A nanobody against a hydrophobic patch on Spo0A

A hydrophobic patch bordered by charges poses an awkward problem: a binder has to cover the nonpolar surface closely without stranding the polar groups beside it. The site here, on the sporulation initiation factor Spo0A from an unclassified Clostridium, was of that kind, with helical leucines and a phenylalanine lying among basic and acidic side chains. All structures and binding effects were computed, and none was measured.

The target sequence was: MKTAKKVEHLIRRLGANGSYIGFHFTVAAVTKSIKDRRLLLYITKGVYLEVALENNTTVKCVERDIRTVIEVIWKYGDRELLNLVAGRELKEKPNNREFIDMLARFVEEEEPESRDAAITEADIKEDIKEADIKEDP

The starting nanobody was: QVKLEESGGGLVQAGRSLRLSCAASEHTIRRYTLGWFRQAPGKERESVAVIRSPSGSTSYADSVKGRFTISRDNAKKTLYLQMNSLKPEDTAVYYCAAKGIFDPEFSSWGQGTQVTVSS

The predicted pose of the binder on its target:
């Protein structure tokens, strides 16, 4: 099964589908991150920009629409599968970077990182803050 | 790929019970949908019971509903089939099998264990 089809299959099992615009963006983001993990290190200029260009939309829309898919999965999806993918019992909704990273690792059959390891690249977190991509309440 | 090994087969009188075990490799079995299949002489292999990952939901062939119970022990990396009220028609080689999240069908199989039910 091709990588993109594996990613699509997993996201459907988690509880999202093609009725969400962000579904396609999420599949693309995870697939691109599998092929080049550096795109996730610089999420705004990397994976979001590539998805936005391919879909004739903005980085801000890509970020928001992916976040919405993750919210749907968190609230209404298969939490047991999400925890299996994460490799731990999640206590709070993962952010976009965490979600994309853990799905990419799971699809590649890499061992899941611990919760601390999954988000311990501090430079990556600082890039997220500088991007001004996330819609804060 | 998970490696599987069945045990617990043998000769048993009709109406009695038997428990099959399937030992998995050192990986966690929680990632896999697991199943028991059987093949009687001259017949095609058929599914008996399935336990799905990660929920643990189960399905059974009509011929065994109410008599057989599939279960797993993630800590012991072992799949079980409890077979109660055995009938001569249950005589077969029993296989355990595993299906990963991305597999379209069961792809990892044990070597099988013989179950023979005498009247």

Numbering runs sequentially along each chain, with no antibody scheme. At the outset, the binder's Arg31 in CDR1 rested on target Phe106, and Pro54 in CDR2 lay against target Glu80, Leu81 and Leu84. In CDR3, Ile101 touched target Phe106 and made a backbone hydrogen bond to His9, while Phe102 contacted target Lys6, His9, Leu10, Phe106 and Val107. Each mutant was built on the best design so far, the incumbent, and compared with it.

The first mutant combined Ser53Thr, Ile101Tyr and Phe102Leu, and was predicted to bind about as well as the start, which remained the incumbent. In a different pose, Tyr101 lay against target Leu10, Arg13, Leu81 and Phe106, hydrogen-bonding to Arg13 and, through backbone, to Glu110. Leu102 also reached target Glu110 but lacked the old contacts with Lys6 and His9, and Thr53 only grazed target Leu84. Gains and losses may have cancelled.

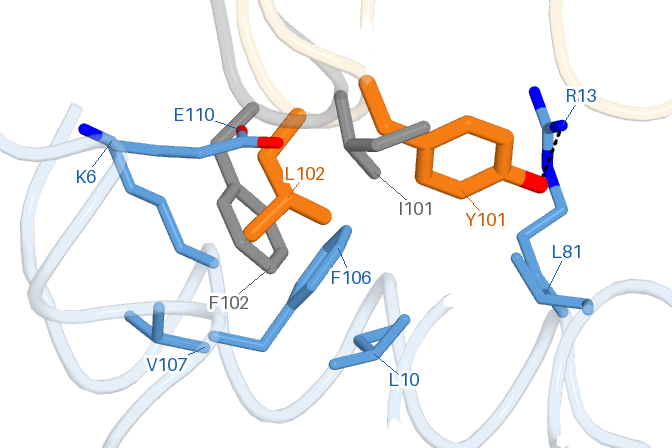
Phe102Leu and Ile101Tyr near target Leu10, Arg13, Phe106 and Glu110, with the old binder laid onto the new pose (old side chains gray, new ones orange, target residues blue). Dashes in these pictures mark polar contacts in a single prediction; the text follows the consensus of the predictions, so the two can differ.

Ser53Asp with Phe102Tyr was predicted to diminish binding greatly, and was discarded. The mutant could not be placed reliably, so it had no contacts to interpret. A carboxylate near target Leu84 could be costly, as could a hydroxyl on a ring that had sat among Leu10, Phe106 and Val107, but the two effects could not be separated.

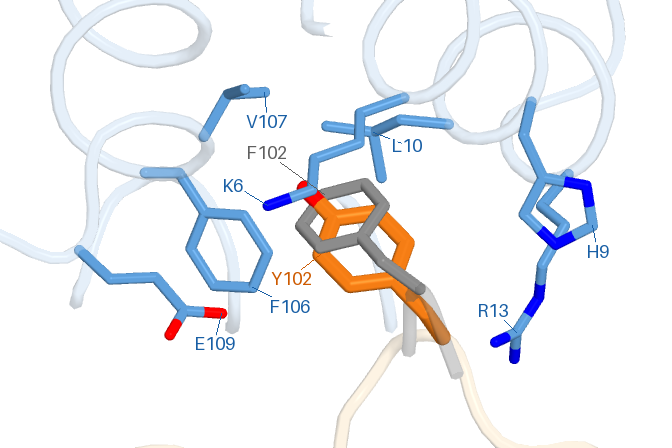
Phe102Tyr with target Lys6, His9, Leu10, Phe106 and Val107.

Arg31Trp and Ile101Leu together gave what was expected to be a far weaker binder, again without a dependable pose. Both original residues had touched target Phe106, so a bulky indole and a differently branched chain may have disturbed the fit around that ring. Neither was kept.

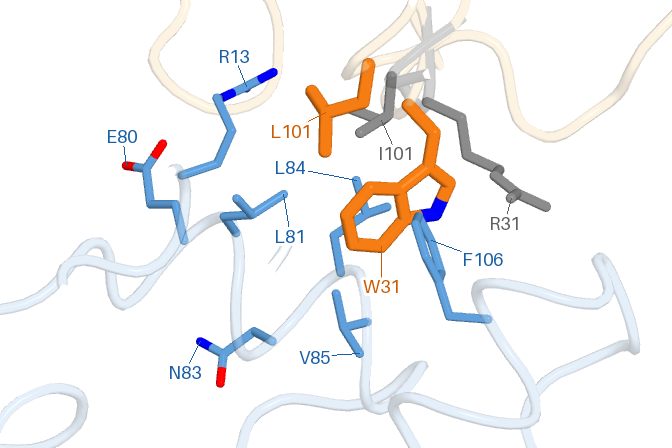
Ile101Leu and Arg31Trp laid onto the earlier pose, near target Arg13, Leu81, Leu84 and Phe106.

On its own, Pro54Tyr was predicted to bind much worse than the start, and was dropped. No trustworthy complex emerged. Proline had offered a compact nonpolar ring to target Glu80, Leu81 and Leu84 while restraining the CDR2 backbone. Tyrosine plausibly needed more room than was available, and it also removed that restraint.

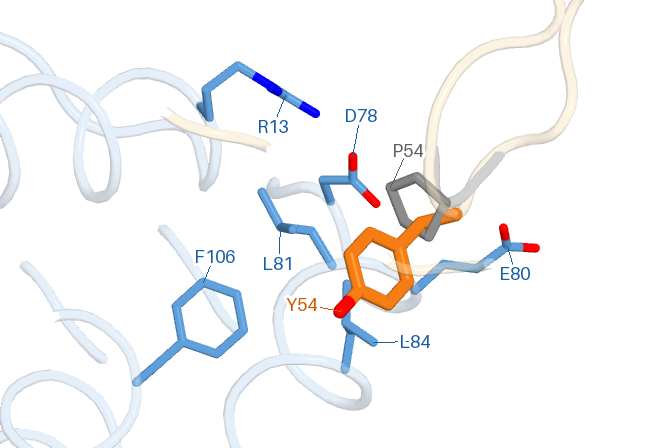
Pro54Tyr laid onto the earlier pose, beside target Glu80, Leu81 and Leu84.

The pair Thr28Asn and Ser55Asp was predicted to boost binding and became the incumbent. Their own contacts did little to explain this: Asn28 just brushed target Leu84, and Asp55, like the serine before it, hardly reached target Glu80. The pose shifted, however, and the binder's Arg31 gained salt bridges to target Glu109 and Glu110, while Phe102 exchanged its contact with target Val107 for one with Glu110. The benefit may therefore have been indirect.

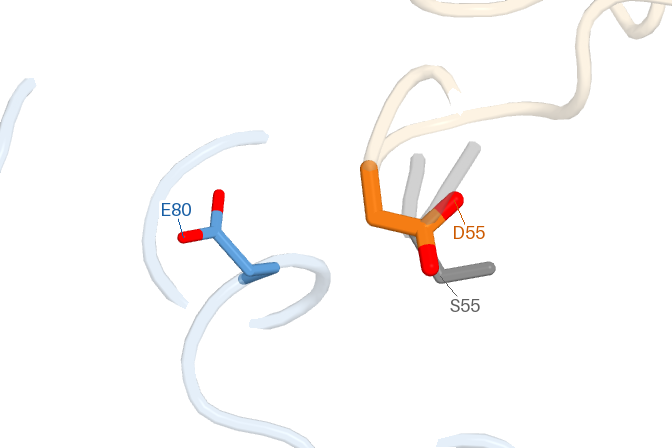
Ser55Asp beside target Glu80.

A mutant carrying Asn28His, Arg31Leu and Pro54Ser was expected to be a weaker binder, and the incumbent stood. Leu31 still covered target Phe106 and touched Leu84, but it could supply neither arginine's salt bridges nor its hydrogen bond to the Phe106 backbone. Ser54 left proline's patch for target Arg13, and His28 made no lasting contact. In the shifted pose, the binder's Arg30 met target Leu84, and Ser53 and Ile101 met target Arg13, but these additions apparently did not make up for the losses.

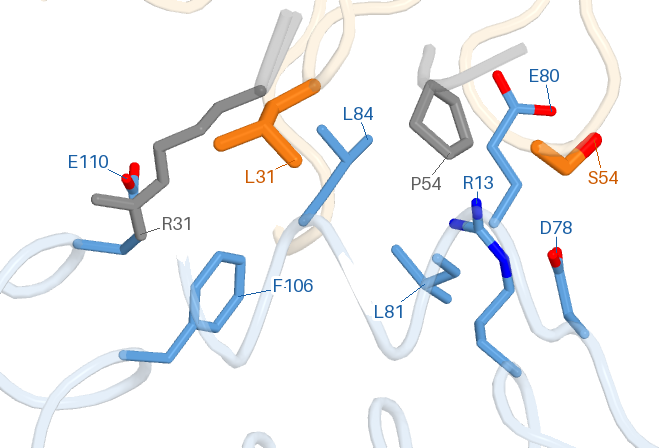
Arg31Leu and Pro54Ser with target Arg13, Glu80, Leu81, Leu84, Phe106 and Glu110.

Asp55Ser, Ile101Val and Pro104Asp, introduced together, were predicted to diminish binding and were set aside. The pose was too uncertain to read. Valine offered less surface to target Phe106, aspartate replaced a proline that may have shaped CDR3 without steadily touching the target, and serine undid part of the earlier pair. Any of these could have contributed.

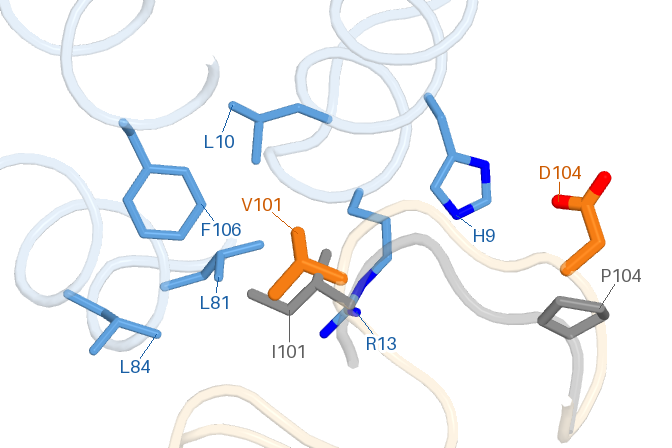
Ile101Val and Pro104Asp, with target His9, Leu10, Arg13 and Phe106.

With Arg31His, Ile101Met and Phe102Tyr, the nanobody was predicted to bind far worse, so none was retained. It had no credible pose. All three positions had contacted target Phe106, and histidine, shorter than arginine and mostly neutral, would be a poor partner for target Glu109 and Glu110. Tyr102 had now appeared in two poor mutants, though never alone.

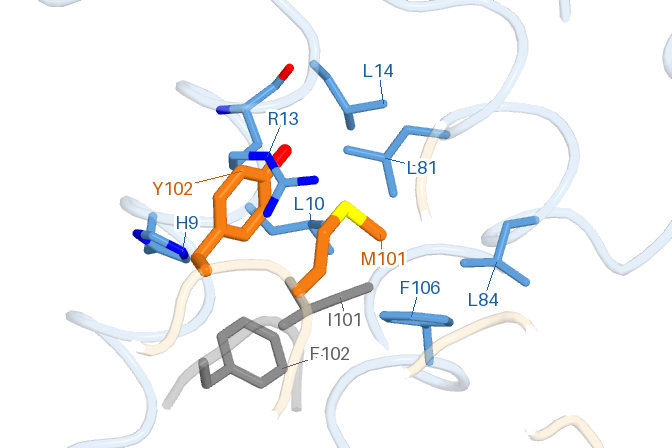
Phe102Tyr and Ile101Met laid onto the earlier pose, near target His9, Leu10, Arg13 and Phe106.

The single substitution Ile101Phe was expected to make a stronger binder, and it joined Asn28 and Asp55 in a new incumbent. Isoleucine had packed only against target Phe106, whereas the phenyl ring also reached Leu10, Arg13 and Leu81. The backbone hydrogen bond moved from target His9 to Glu110. As the pose shifted, the binder's Phe102 regained target Val107 and made its own backbone hydrogen bond to Glu110, although binder Asp103 came close to that like charge. A flat ring probably filled this hydrophobic surface more completely. Tyr101 had reached the same residues in the first mutant, where the accompanying substitutions or its hydroxyl may have offset the gain.

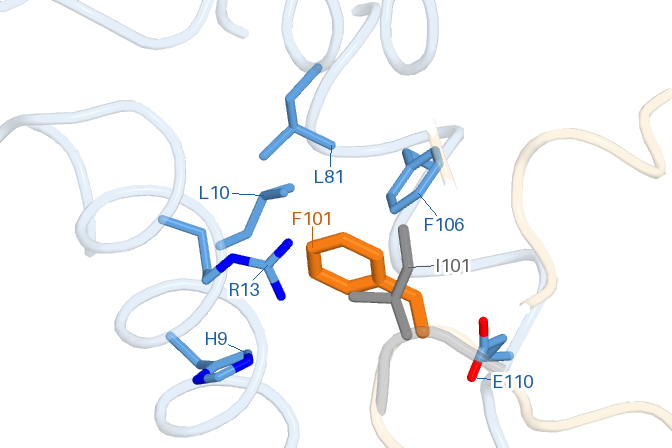
Ile101Phe among target His9, Leu10, Arg13, Leu81, Phe106 and Glu110, with the old binder laid onto the new pose.

Arg52Met left predicted binding essentially unchanged and was not adopted. The pose moved, but neither side chain held a contact with the target, which suggested that the charge at this CDR2 position mattered little.

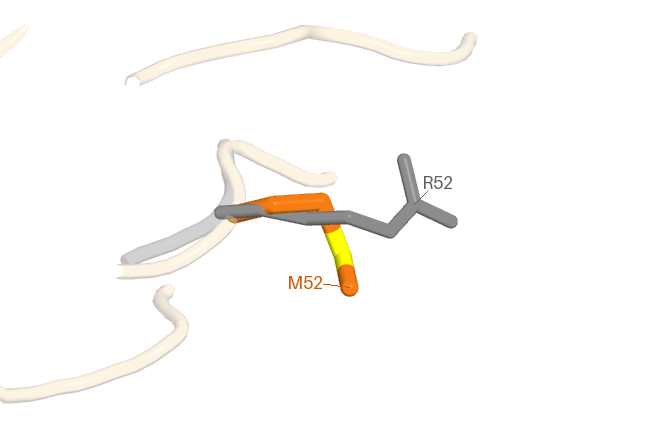
Arg52Met, with the old binder laid onto the new pose and no target residue close enough to draw.

Ser59Arg was likewise expected to bind about as well as the incumbent, which stayed in place. Neither serine nor arginine engaged the target consistently. A shift in pose took the binder's Arg31 away from target Leu84, with no evident cost.

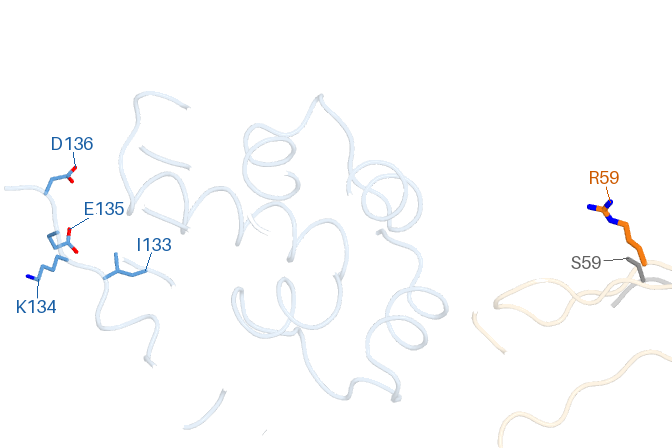
Ser59Arg with target Ile133, Lys134, Glu135 and Asp136.

Combining Thr33Ile with Lys99Phe was predicted to diminish binding sharply, and the mutant was rejected. It yielded no reliable complex. Neither original residue had a steady target contact, so the contacts offered no explanation. Larger hydrophobic groups at the bases of CDR1 and CDR3 may have altered how those loops were presented.

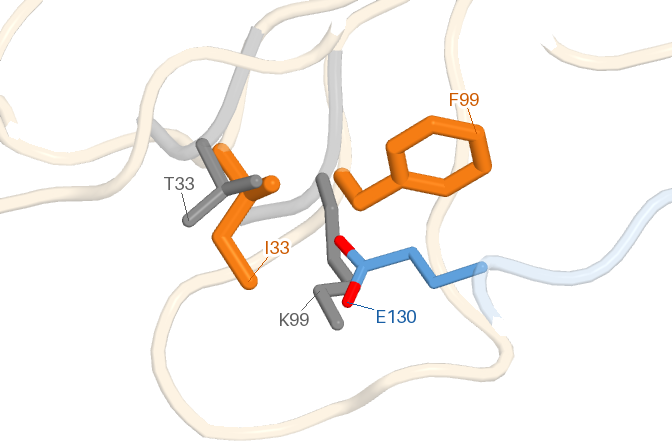
Lys99Phe and Thr33Ile laid onto the earlier pose, with target Glu130.

Phe101Trp was predicted to bind worse, and phenylalanine was retained. Tryptophan kept the contacts with target Arg13, Leu81 and Phe106 and the backbone hydrogen bond to Glu110, but lost Leu10 as the pose shifted. The indole was presumably too large to sit as the phenyl ring had.

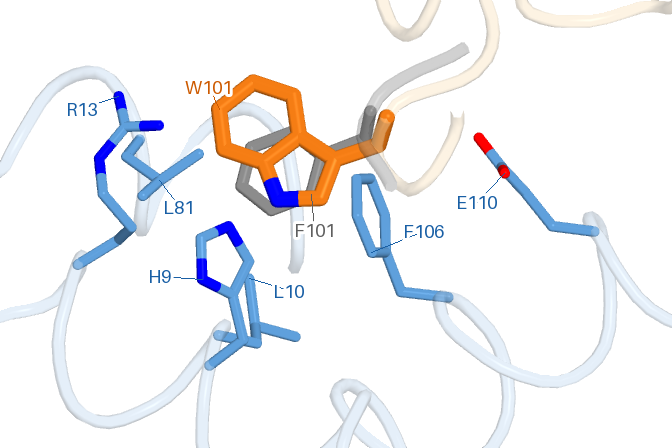
Phe101Trp among target Leu10, Arg13, Leu81, Phe106 and Glu110.

His27Arg, Asn28Thr and Ser53Ile together were predicted to boost binding, and all three passed into the new incumbent. Arg27 hydrogen-bonded to the backbone of target Glu109, where histidine had made no steady contact. Ile53 packed against target Leu84, which serine had only skimmed, and the restored Thr28 lost asparagine's marginal contact with that leucine. In the adjusted pose, the binder's Arg30 hydrogen-bonded to the target's Leu84 backbone, while Arg31 settled against target Glu109 and gave up Leu84 and Glu110, salt bridge included. Better cover of Leu84 and the new hydrogen bonds could both have helped, but no substitution was tested separately.

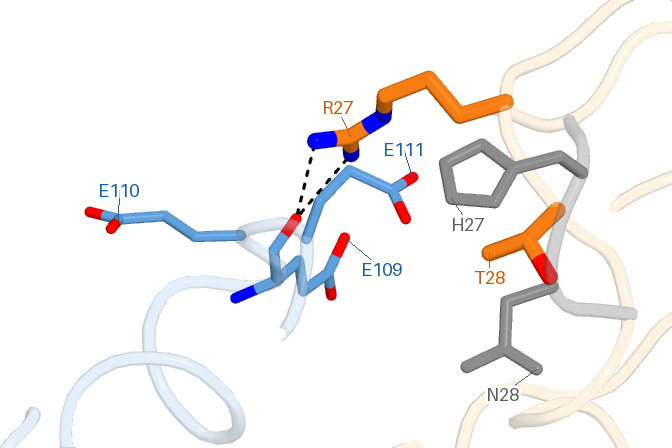
His27Arg and Asn28Thr near target Glu109, Glu110 and Glu111, with the old binder laid onto the new pose.

Arg31His paired with Pro54Arg was expected to be a much weaker binder and was not taken up. His31 still lay against target Phe106 and Glu109 but lacked the hydrogen bond to the Phe106 backbone. Arg54 kept only target Leu84 of proline's partners, and the shift also pulled the binder's Ile53 off that leucine. The mutant seemed to have loosened both its CDR1 and CDR2 footholds.

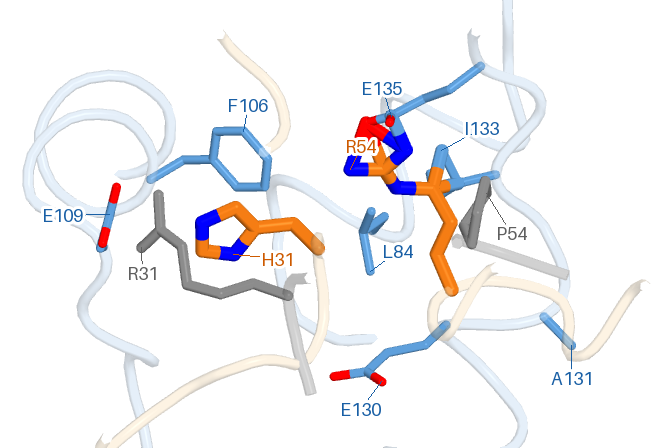
Pro54Arg and Arg31His with target Leu84, Phe106 and Glu109, the old binder laid onto the new pose.

The best design overall thus differed from the start by His27Arg, Ser53Ile, Ser55Asp and Ile101Phe. It was predicted to bind far better than the starting nanobody, with a confidently modelled interface.

Its sequence was: QVKLEESGGGLVQAGRSLRLSCAASERTIRRYTLGWFRQAPGKERESVAVIRIPDGSTSYADSVKGRFTISRDNAKKTLYLQMNSLKPEDTAVYYCAAKGFFDPEFSSWGQGTQVTVSS

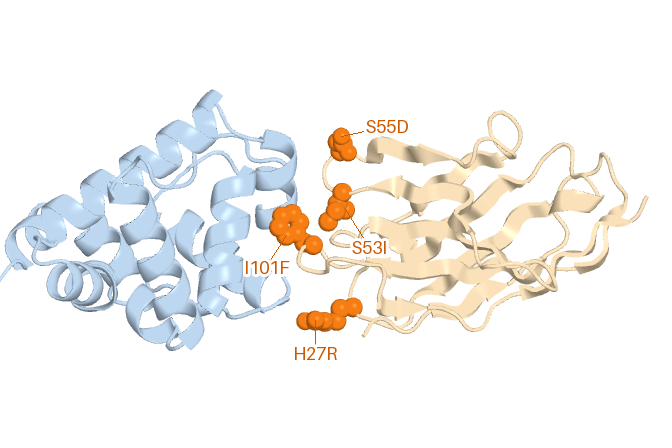
The final complex, with the target pale blue, the binder pale orange and side chains that differ from the start as orange spheres.

The predictions favored a binder that covered the target's Leu10, Leu81, Leu84, Phe106 and Val107 with closely fitting nonpolar side chains. Phenylalanine at binder position 101 had the clearest support, doing better than both isoleucine and tryptophan in single substitutions. Phe102 extended that cover toward target Lys6 and Val107, while compact Pro54, with Ile53 beside it, served the Leu84 side. Around the rim, the favored design used arginines at 27, 30 and 31 to hydrogen-bond to the target backbone at Glu109, Leu84 and Phe106, respectively. Asp55 was carried along without a clear role, and it ended near the like charge of target Glu80.

The predictions argued against oversized rings at binder positions 54 and 101. Less directly, since these changes always came with others, they disfavored replacing Arg31, adding a hydroxyl at 102, placing an acid at 53, or putting bulky hydrophobic groups at 33 and 99. The substitutions tried at 52 and 59 made no appreciable difference to computed binding.